Researcher: The surface the binder covers is a largely aromatic patch on a GIY-YIG domain-containing protein from an unclassified candidate division Zixibacteria bacterium, and the binder is an 80-residue minibinder. These are the two starting sequences.

Target: MPIHYPKHDFIDFYISTVPDKAGVYALWDETEIIFYGWTRDSIRGELYNHKHGRHGSCTRAAVYFNYQPTLFPDYKYRELIREFESEHNRPPRCHES

Starting binder: MSEEEFRRRVRAFIAHFVRLFLGHSDDPEEFRREAFDIARMHMFAYVPDLSPAQERFIREEAERGLRAYERLLRERRRRR

Folding the sequences together gives this model.
């Protein structure tokens, strides 16, 4: 089950509205999800890290994001990845290396 | 979370959102379209099961934020 809408532009303004809590997030290009991530610490912090290139250039180039707070982010992350791989027969492209 | 802490967090977030929005857009209709939904999503991290009264409070505070934003926009425009 994907992260629910809405998506927001991947810019500092919208990232600043994200809670400093545990959860999962998706990064998107113009057409599809390119990365799923999770954190037990801070969704906002991880989104800033991606925006500033601290997790590489692939996710820095994202144009949208959305997120879901959860107490069990690793469990939810595995569900998201499994569902994506089932639908596309590959992981999201920024997980490919 | 106590009701007092919930209200305090909502007010603090709306104040934060107003100041962020002043640097983001000059369009009050964009503020109106986004403020409640963004504040509600933010508060899910603290209260996963928002009551109708809590959602109503968030909406009311978003409307107060809109009026504050509009005042700050007018003040900024007069200084130019």
């Amino acid at each position: 089950m994907p992260i629910h809408y809405p998506k927001h532009d991947f810019i500092d303004f919208y990232i600043s509205t994200v809670p400093d809590k545990a959860g999962v997030y998706a990064l998107w290009d113009e057409t599809e999800i390119i990365f799923y991530g999770w954190t037990r610490d801070s969704i906002r912090g991880e989104l800033y890290n991606h925006k500033h290139g601290r997790h590489g250039s692939c996710t820095r180039a994202a144009v949208y994001f959305n997120y879901q707070p959860t107490l069990f982010p690793d469990y939810k992350y595995r569900e998201l990845i499994r569902e994506f791989e089932s639908e596309h027969n590959r992981p999201p492209r920024c997980h490919e290396s | 979370m106590s009701e007092e802490e919930f209200r305090r967090r909502v007010r603090a977030f709306i104040a934060h959102f107003v100041r962020l929005f002043l640097g983001h857009s000059d369009d009050p209709e964009e503020f109106r379209r986004e403020a409640f939904d963004i504040a509600r999503m933010h508060m899910f991290a603290y209260v996963p099961d928002l009551s109708p009264a809590q959602e109503r409070f968030i909406r009311e505070e978003a409307e107060r934020g809109l009026r504050a934003y509009e005042r700050l926009l007018r003040e900024r425009r007069r200084r130019r």

What does each side contribute?

Modeller: The target offers Phe13, Tyr14, Ser16 and Thr17 from a helix, Tyr67 and Pro69 from strands, and loop residues including Tyr5, His8, Val18, Pro19 and Lys21. The binder lays two helices across them. On helix 1, Phe13, Phe17, Leu20, Phe21 and His24 sit mainly against target Phe13. On helix 2, Glu34 hydrogen-bonds to target Tyr14, Ile38 reaches His8, Tyr14 and Thr17, and Met41, His42, Ala45 and Tyr46 cover the loop and strands. Both the structures and the effects on binding are computed, and no experiment has tested them.

Researcher: The first mutant combines E5A, early in helix 1, with H42Y, in helix 2. What happens?

Modeller: It is predicted to bind far better, so it becomes the template. Residue 5 has no steady target contact before or after. His42 hydrogen-bonds to the backbone of target Thr17 and touches Pro19; Tyr42 gives up the hydrogen bond and keeps Pro19. A larger aromatic face against proline may compensate, but the two substitutions aren't separated.

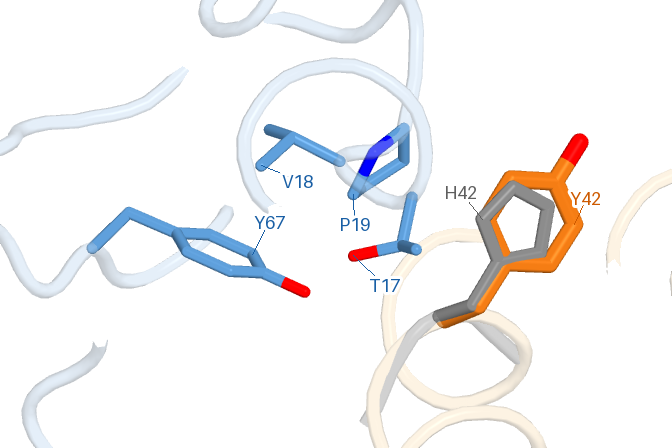
Close-up of H42Y, with the old side chain in gray, the new one in orange and target residues Thr17, Val18, Pro19 and Tyr67 in blue. These views use one predicted model apiece and draw its polar contacts as dashes; the discussion ignores those that don't recur across predictions.

Researcher: Next, F17Q + F21L, both on helix 1.

Modeller: The modelled interface deteriorates badly, and the template stays. Phe17 rests on target Phe13 and Thr17, and Phe21 on Phe13. With both rings gone, the model finds no placement it can trust. Losing aromatic surface opposite Phe13 is a likely reason, though the pair can't say which loss matters more.

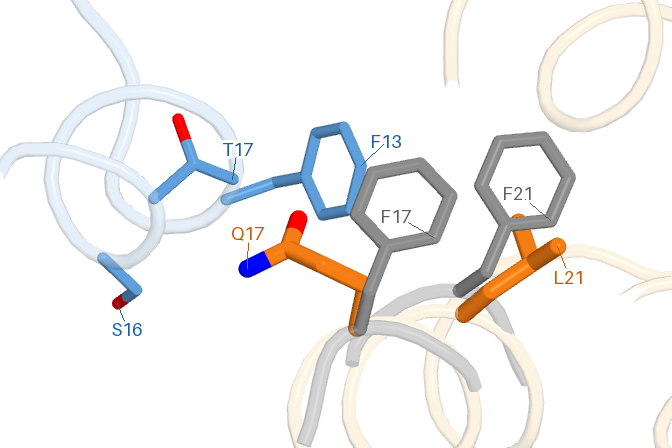
Close-up of F17Q + F21L, with the mutant laid onto the earlier design's pose, beside target residues Phe13, Ser16 and Thr17.

Researcher: And M41W + Y42M, neighbours on helix 2?

Modeller: This mutant is predicted to bind far worse, so it is dropped. In the template, Met41 touches target Tyr5, Pro6 and Tyr67, while Tyr42 covers Pro19. The mutant has no reliable pose. Tryptophan may be too bulky at 41, or methionine a poor replacement for the ring at 42; the test leaves both open.

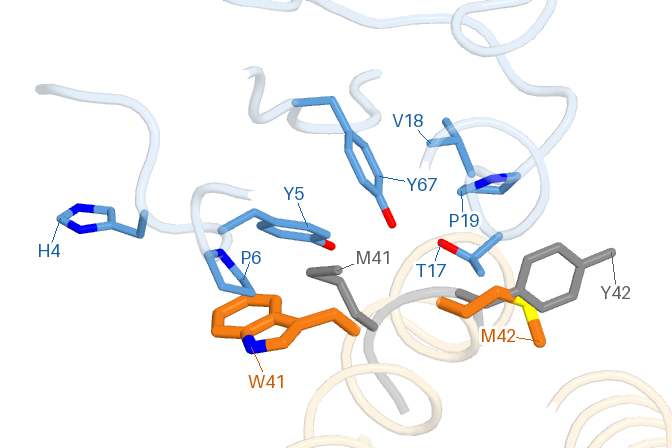
Close-up of M41W + Y42M near target residues His4, Tyr5, Pro6, Thr17, Val18, Pro19 and Tyr67.

Researcher: I38V is a single, conservative substitution in the middle of helix 2. Does it matter?

Modeller: Very much: it is predicted to weaken binding sharply, and isoleucine stays. Ile38 reaches target His8, Tyr14 and Thr17 together, and with valine the model no longer settles on a dependable pose. Valine is one carbon smaller, so it probably fills that space less well.

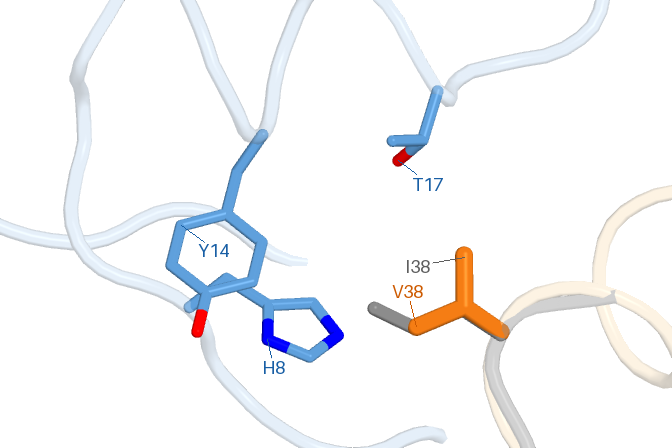
Close-up of I38V with target residues His8, Tyr14 and Thr17.

Researcher: Back to helix 1, with F17Y alone.

Modeller: The modelled interface improves, by a plain rather than a large step, and Tyr17 joins the template. The listed contacts are the same before and after, target Phe13 and Thr17, so they don't explain the gain. The substitution keeps the aromatic ring and adds a hydroxyl, which the site evidently tolerates in the model.

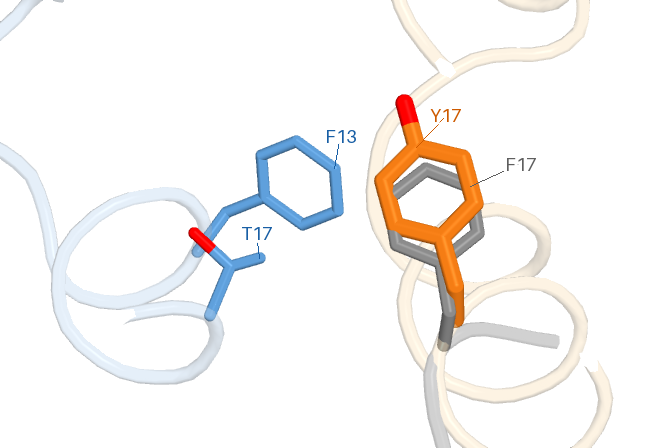
Close-up of F17Y with target residues Phe13 and Thr17.

Researcher: What about D37S? Asp37 is on helix 2, next to Ile38.

Modeller: Binding is predicted to be far worse, and the template is unchanged. Asp37 has no steady contact with the target, yet the mutant is modelled in a different pose, where Ser37 lies against target Glu79. The contacts don't show why losing this aspartate shifts the binder.

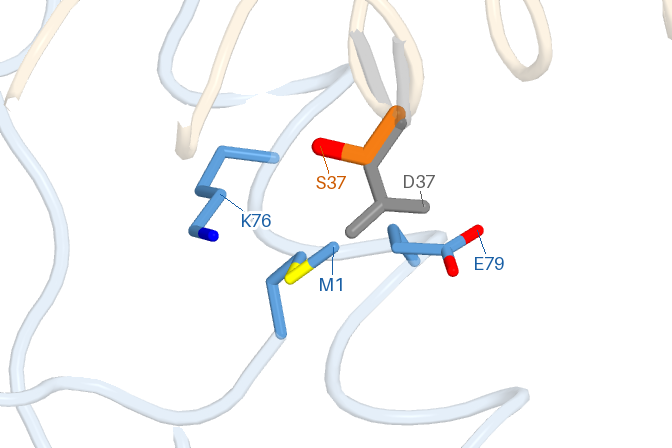
Close-up of D37S, with the old binder laid onto the new pose, near target residues Met1, Lys76 and Glu79.

Researcher: A45G, further along helix 2, removes just a methyl group.

Modeller: Even so, the interface is predicted to deteriorate severely, and alanine is kept. Ala45 nestles against target Pro19, Lys21 and Pro69; with glycine, no convincing pose emerges. Glycine lacks the methyl that makes those contacts and also tends to loosen helices, so either effect could contribute.

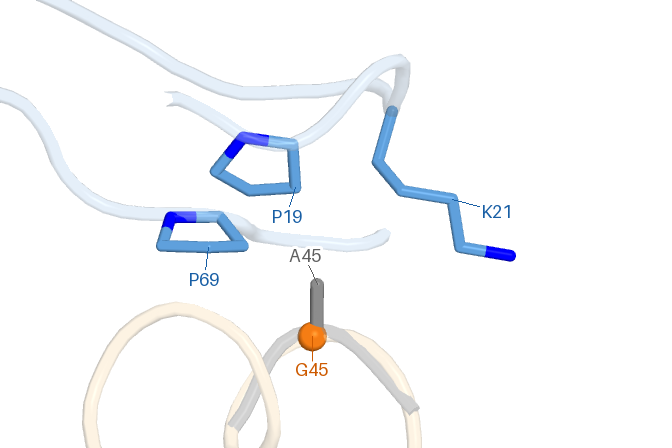
Close-up of A45G, with the mutant laid onto the earlier design's pose, beside target residues Pro19, Lys21 and Pro69.

Researcher: I38L + Y42L puts leucine at two helix 2 positions.

Modeller: The prediction is much weaker binding, and neither leucine is carried forward. Ile38 loses its confident placement against His8, Tyr14 and Thr17 of the target, as does Tyr42 against Pro19. Leucine matches isoleucine in size but not in shape, and it has no ring to replace tyrosine's. Either could be at fault.

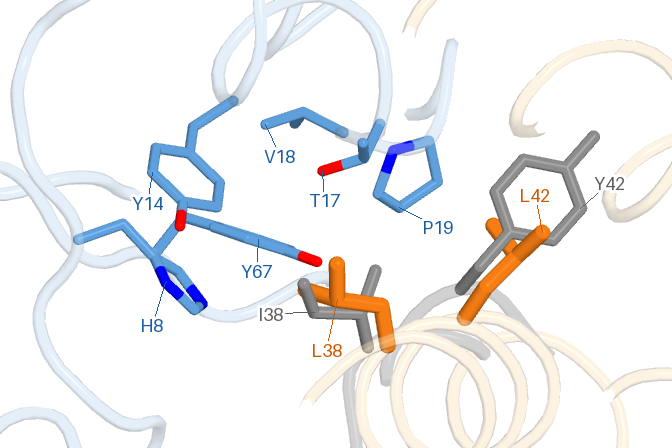
Close-up of I38L + Y42L with target residues His8, Tyr14, Thr17, Val18, Pro19 and Tyr67.

Researcher: Now F21L + E30D, one substitution on each helix.

Modeller: This one, too, is predicted to bind far worse, leaving the template as it was. Leu21 still touches target Phe13, as Phe21 does. Glu30 only grazes target Tyr14, and the shorter Asp30 has no steady contact at all. These changes look small beside the size of the drop, so the contacts explain it only in part.

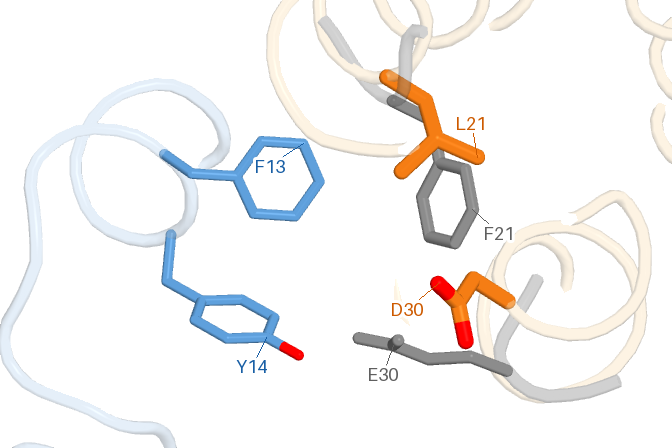
Close-up of F21L + E30D with target residues Phe13 and Tyr14.

Researcher: Y17E revisits helix 1, replacing the template's tyrosine with an acid.

Modeller: The modelled interface deteriorates heavily, and Tyr17 remains. Tyr17 lies on target Phe13 and Thr17, whereas the glutamate mutant has no trustworthy pose. A charged, ringless side chain is probably a poor partner for Phe13.

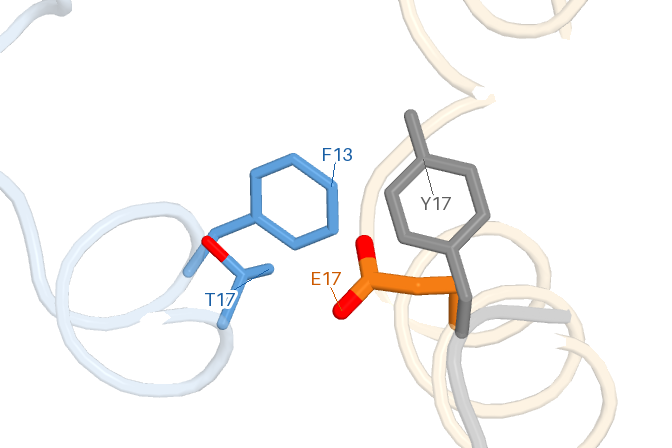
Close-up of Y17E, with the mutant laid onto the earlier design's pose, beside target residues Phe13 and Thr17.

Researcher: F44N, on helix 2?

Modeller: It is predicted to weaken binding greatly, so phenylalanine stays. Phe44 covers target Tyr5, and with asparagine the model can't place the binder with confidence. The likely cost is aromatic, nonpolar surface that a small polar side chain can't supply.

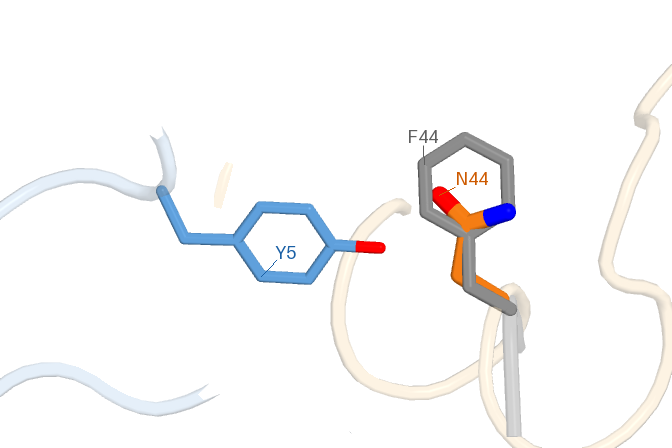
Close-up of F44N with target residue Tyr5.

Researcher: H24F goes the other way, adding a nonpolar ring near the end of helix 1.

Modeller: Binding is again predicted to be far worse, and His24 is retained. His24 sits against target Phe13, but the phenylalanine mutant yields no secure pose. Two aromatic rings might be expected to get along, so the contacts leave this result unexplained.

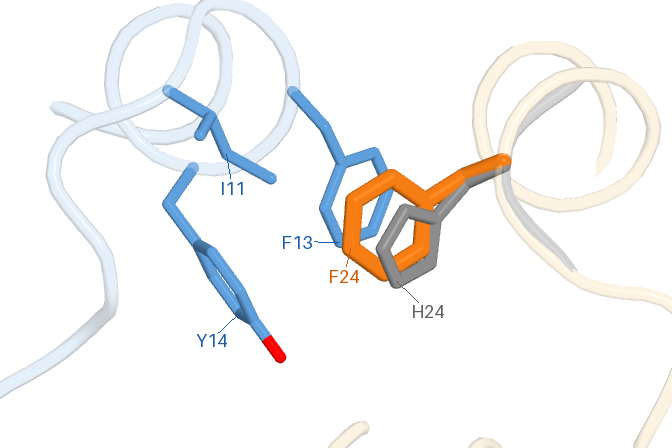
Close-up of H24F, with the mutant laid onto the earlier design's pose, near target residues Ile11, Phe13 and Tyr14.

Researcher: E30K + E34I changes two acids on helix 2.

Modeller: The interface is predicted to deteriorate drastically, and both glutamates stay. Glu34 hydrogen-bonds to target Tyr14 and lies against it; Glu30 barely reaches the same residue. The mutant has no dependable pose. Isoleucine can't make a side-chain hydrogen bond, which may be the main loss, but the lysine was changed in at the same time.

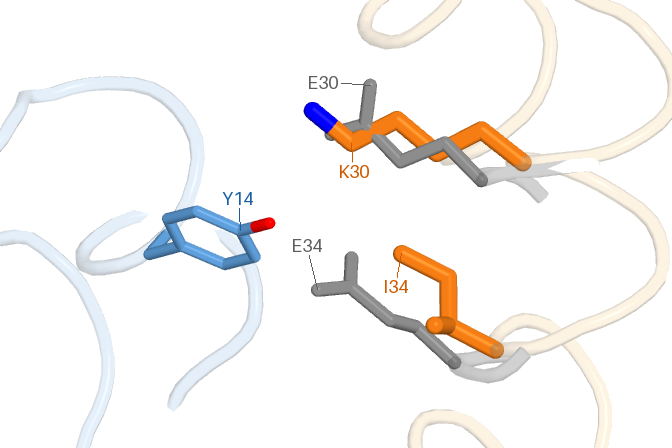
Close-up of E30K + E34I with target residue Tyr14.

Researcher: M41H, then, as a single substitution.

Modeller: The mutant is predicted to bind better, a plain gain, and His41 enters the template. Met41 touches target Tyr5, Pro6 and Tyr67. His41 keeps the two tyrosines, gives up Pro6 and hydrogen-bonds to the backbone of Tyr67, while Tyr42 also picks up Val18. The added hydrogen bond is a reasonable explanation.

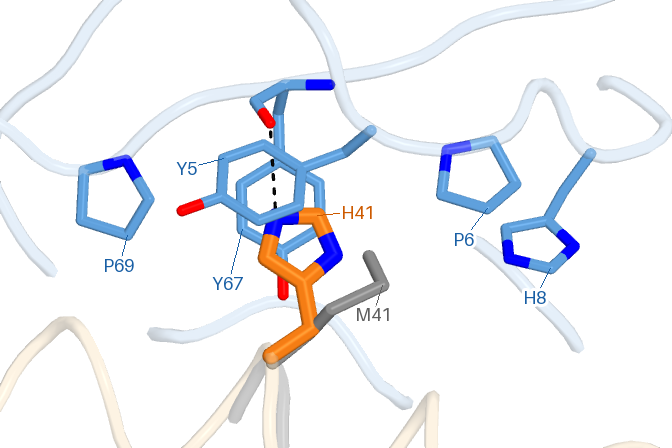
Close-up of M41H with target residues Tyr5, Pro6, His8, Tyr67 and Pro69.

Researcher: With His41 in place, how does A45G fare?

Modeller: It is still predicted to weaken binding by a wide margin, and Ala45 stays. Here Gly45 just grazes target Pro19, Lys21 and Pro69. Elsewhere, His41 loses its hydrogen bond to the Tyr67 backbone but touches Pro6, His16 loses one to the Ser16 backbone, and Leu20 leaves Ser16. The missing methyl seems to cost more than its own contacts.

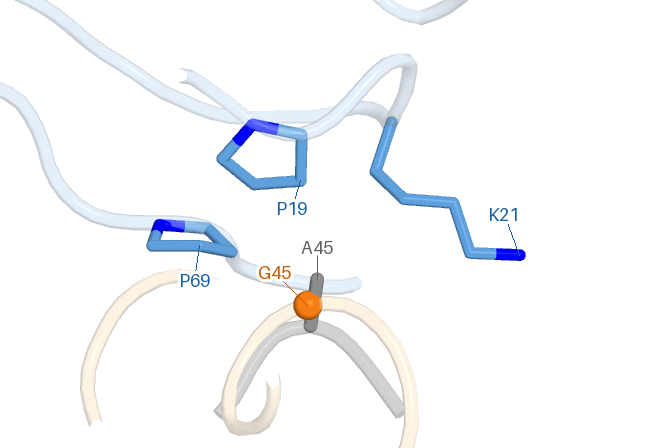
Close-up of A45G in the template carrying His41, with target residues Pro19, Lys21 and Pro69.

Researcher: Y42I + A45S?

Modeller: Predicted binding is far worse, and the template holds. Tyr42 covers target Val18 and Pro19, and Ala45 covers Pro19, Lys21 and Pro69; the mutant keeps no reliable version of either. Isoleucine lacks the ring and serine adds polarity, but their shares can't be separated.

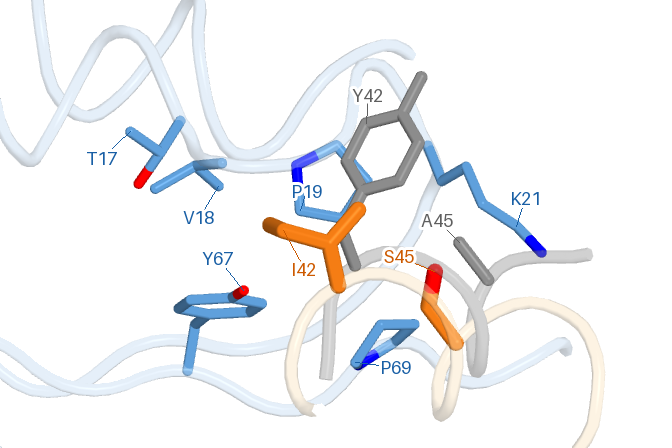
Close-up of Y42I + A45S with target residues Thr17, Val18, Pro19, Lys21, Tyr67 and Pro69.

Researcher: E30W + E34W places two large rings near target Tyr14.

Modeller: The modelled interface deteriorates sharply, so the glutamates remain. The template's Glu34 hydrogen bond to Tyr14 has no confident counterpart in the mutant. Tryptophan's bulk, or the loss of the acid, may be responsible.

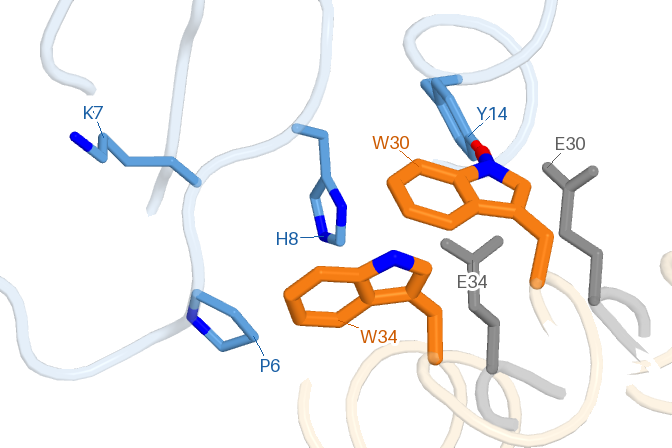
Close-up of E30W + E34W with target residues Pro6, Lys7, His8 and Tyr14.

Researcher: And E34K + I38V?

Modeller: This mutant is predicted to bind far worse, and the template stands. Lys34 only brushes target Tyr14, and Val38 keeps Tyr14 and Thr17 but loses His8. Glu30 gains a hydrogen bond to Tyr14 and His41 one to His8, yet on helix 1 Phe13 loses Thr17, His16 loses its hydrogen bond to the Ser16 backbone, and Leu20 loses Ser16. The gains apparently don't cover the losses.

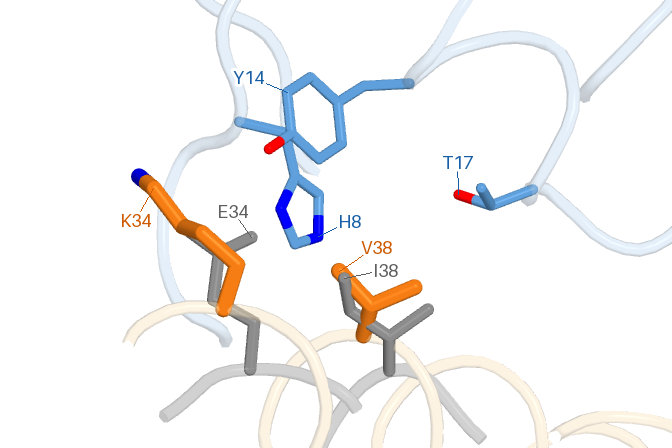
Close-up of E34K + I38V with target residues His8, Tyr14 and Thr17.

Researcher: Which design is best overall, then?

Modeller: The template carrying E5A, F17Y, M41H and H42Y. It is predicted to bind far better than the start, with a confidently modelled interface.

Final binder: MSEEAFRRRVRAFIAHYVRLFLGHSDDPEEFRREAFDIARHYMFAYVPDLSPAQERFIREEAERGLRAYERLLRERRRRR

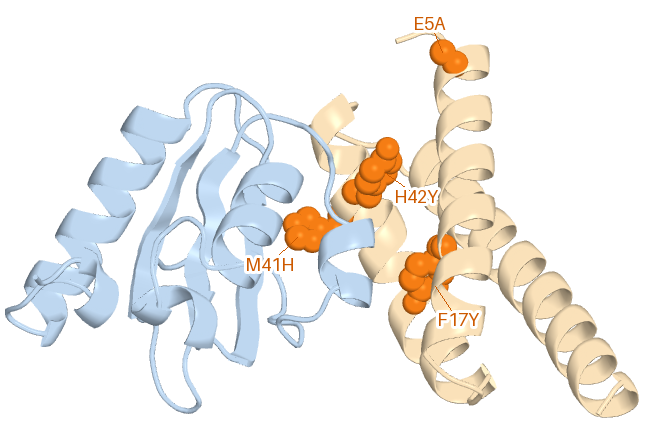
The whole final complex, with the target in pale blue, the binder in pale orange and the side chains that differ from the start as orange spheres.

Researcher: What does this target want from a binder?

Modeller: On helix 1, the predictions favor an aromatic residue at 17, facing target Phe13 and Thr17: tyrosine does better than phenylalanine, and glutamate fails alone. Phenylalanine at 21 and histidine at 24 are best kept, though leucine at 21 was only tried in pairs.

On helix 2, they favor isoleucine at 38, since even valine alone costs a great deal, and alanine at 45, where glycine fails in two templates. Phenylalanine at 44 suits target Tyr5, and histidine at 41 suits Tyr5 and the Tyr67 backbone. Tyrosine at 42 looks right against Val18 and Pro19, but every substitution there came with another. The same doubt applies to Glu34, whose hydrogen bond to Tyr14 disappears in each mutant that replaces it.

What to avoid is trimming the small contacts at 38 and 45, putting charge at 17, or assuming that a residue without contacts is free to change: Asp37 touches nothing, yet D37S is predicted to shift the whole pose.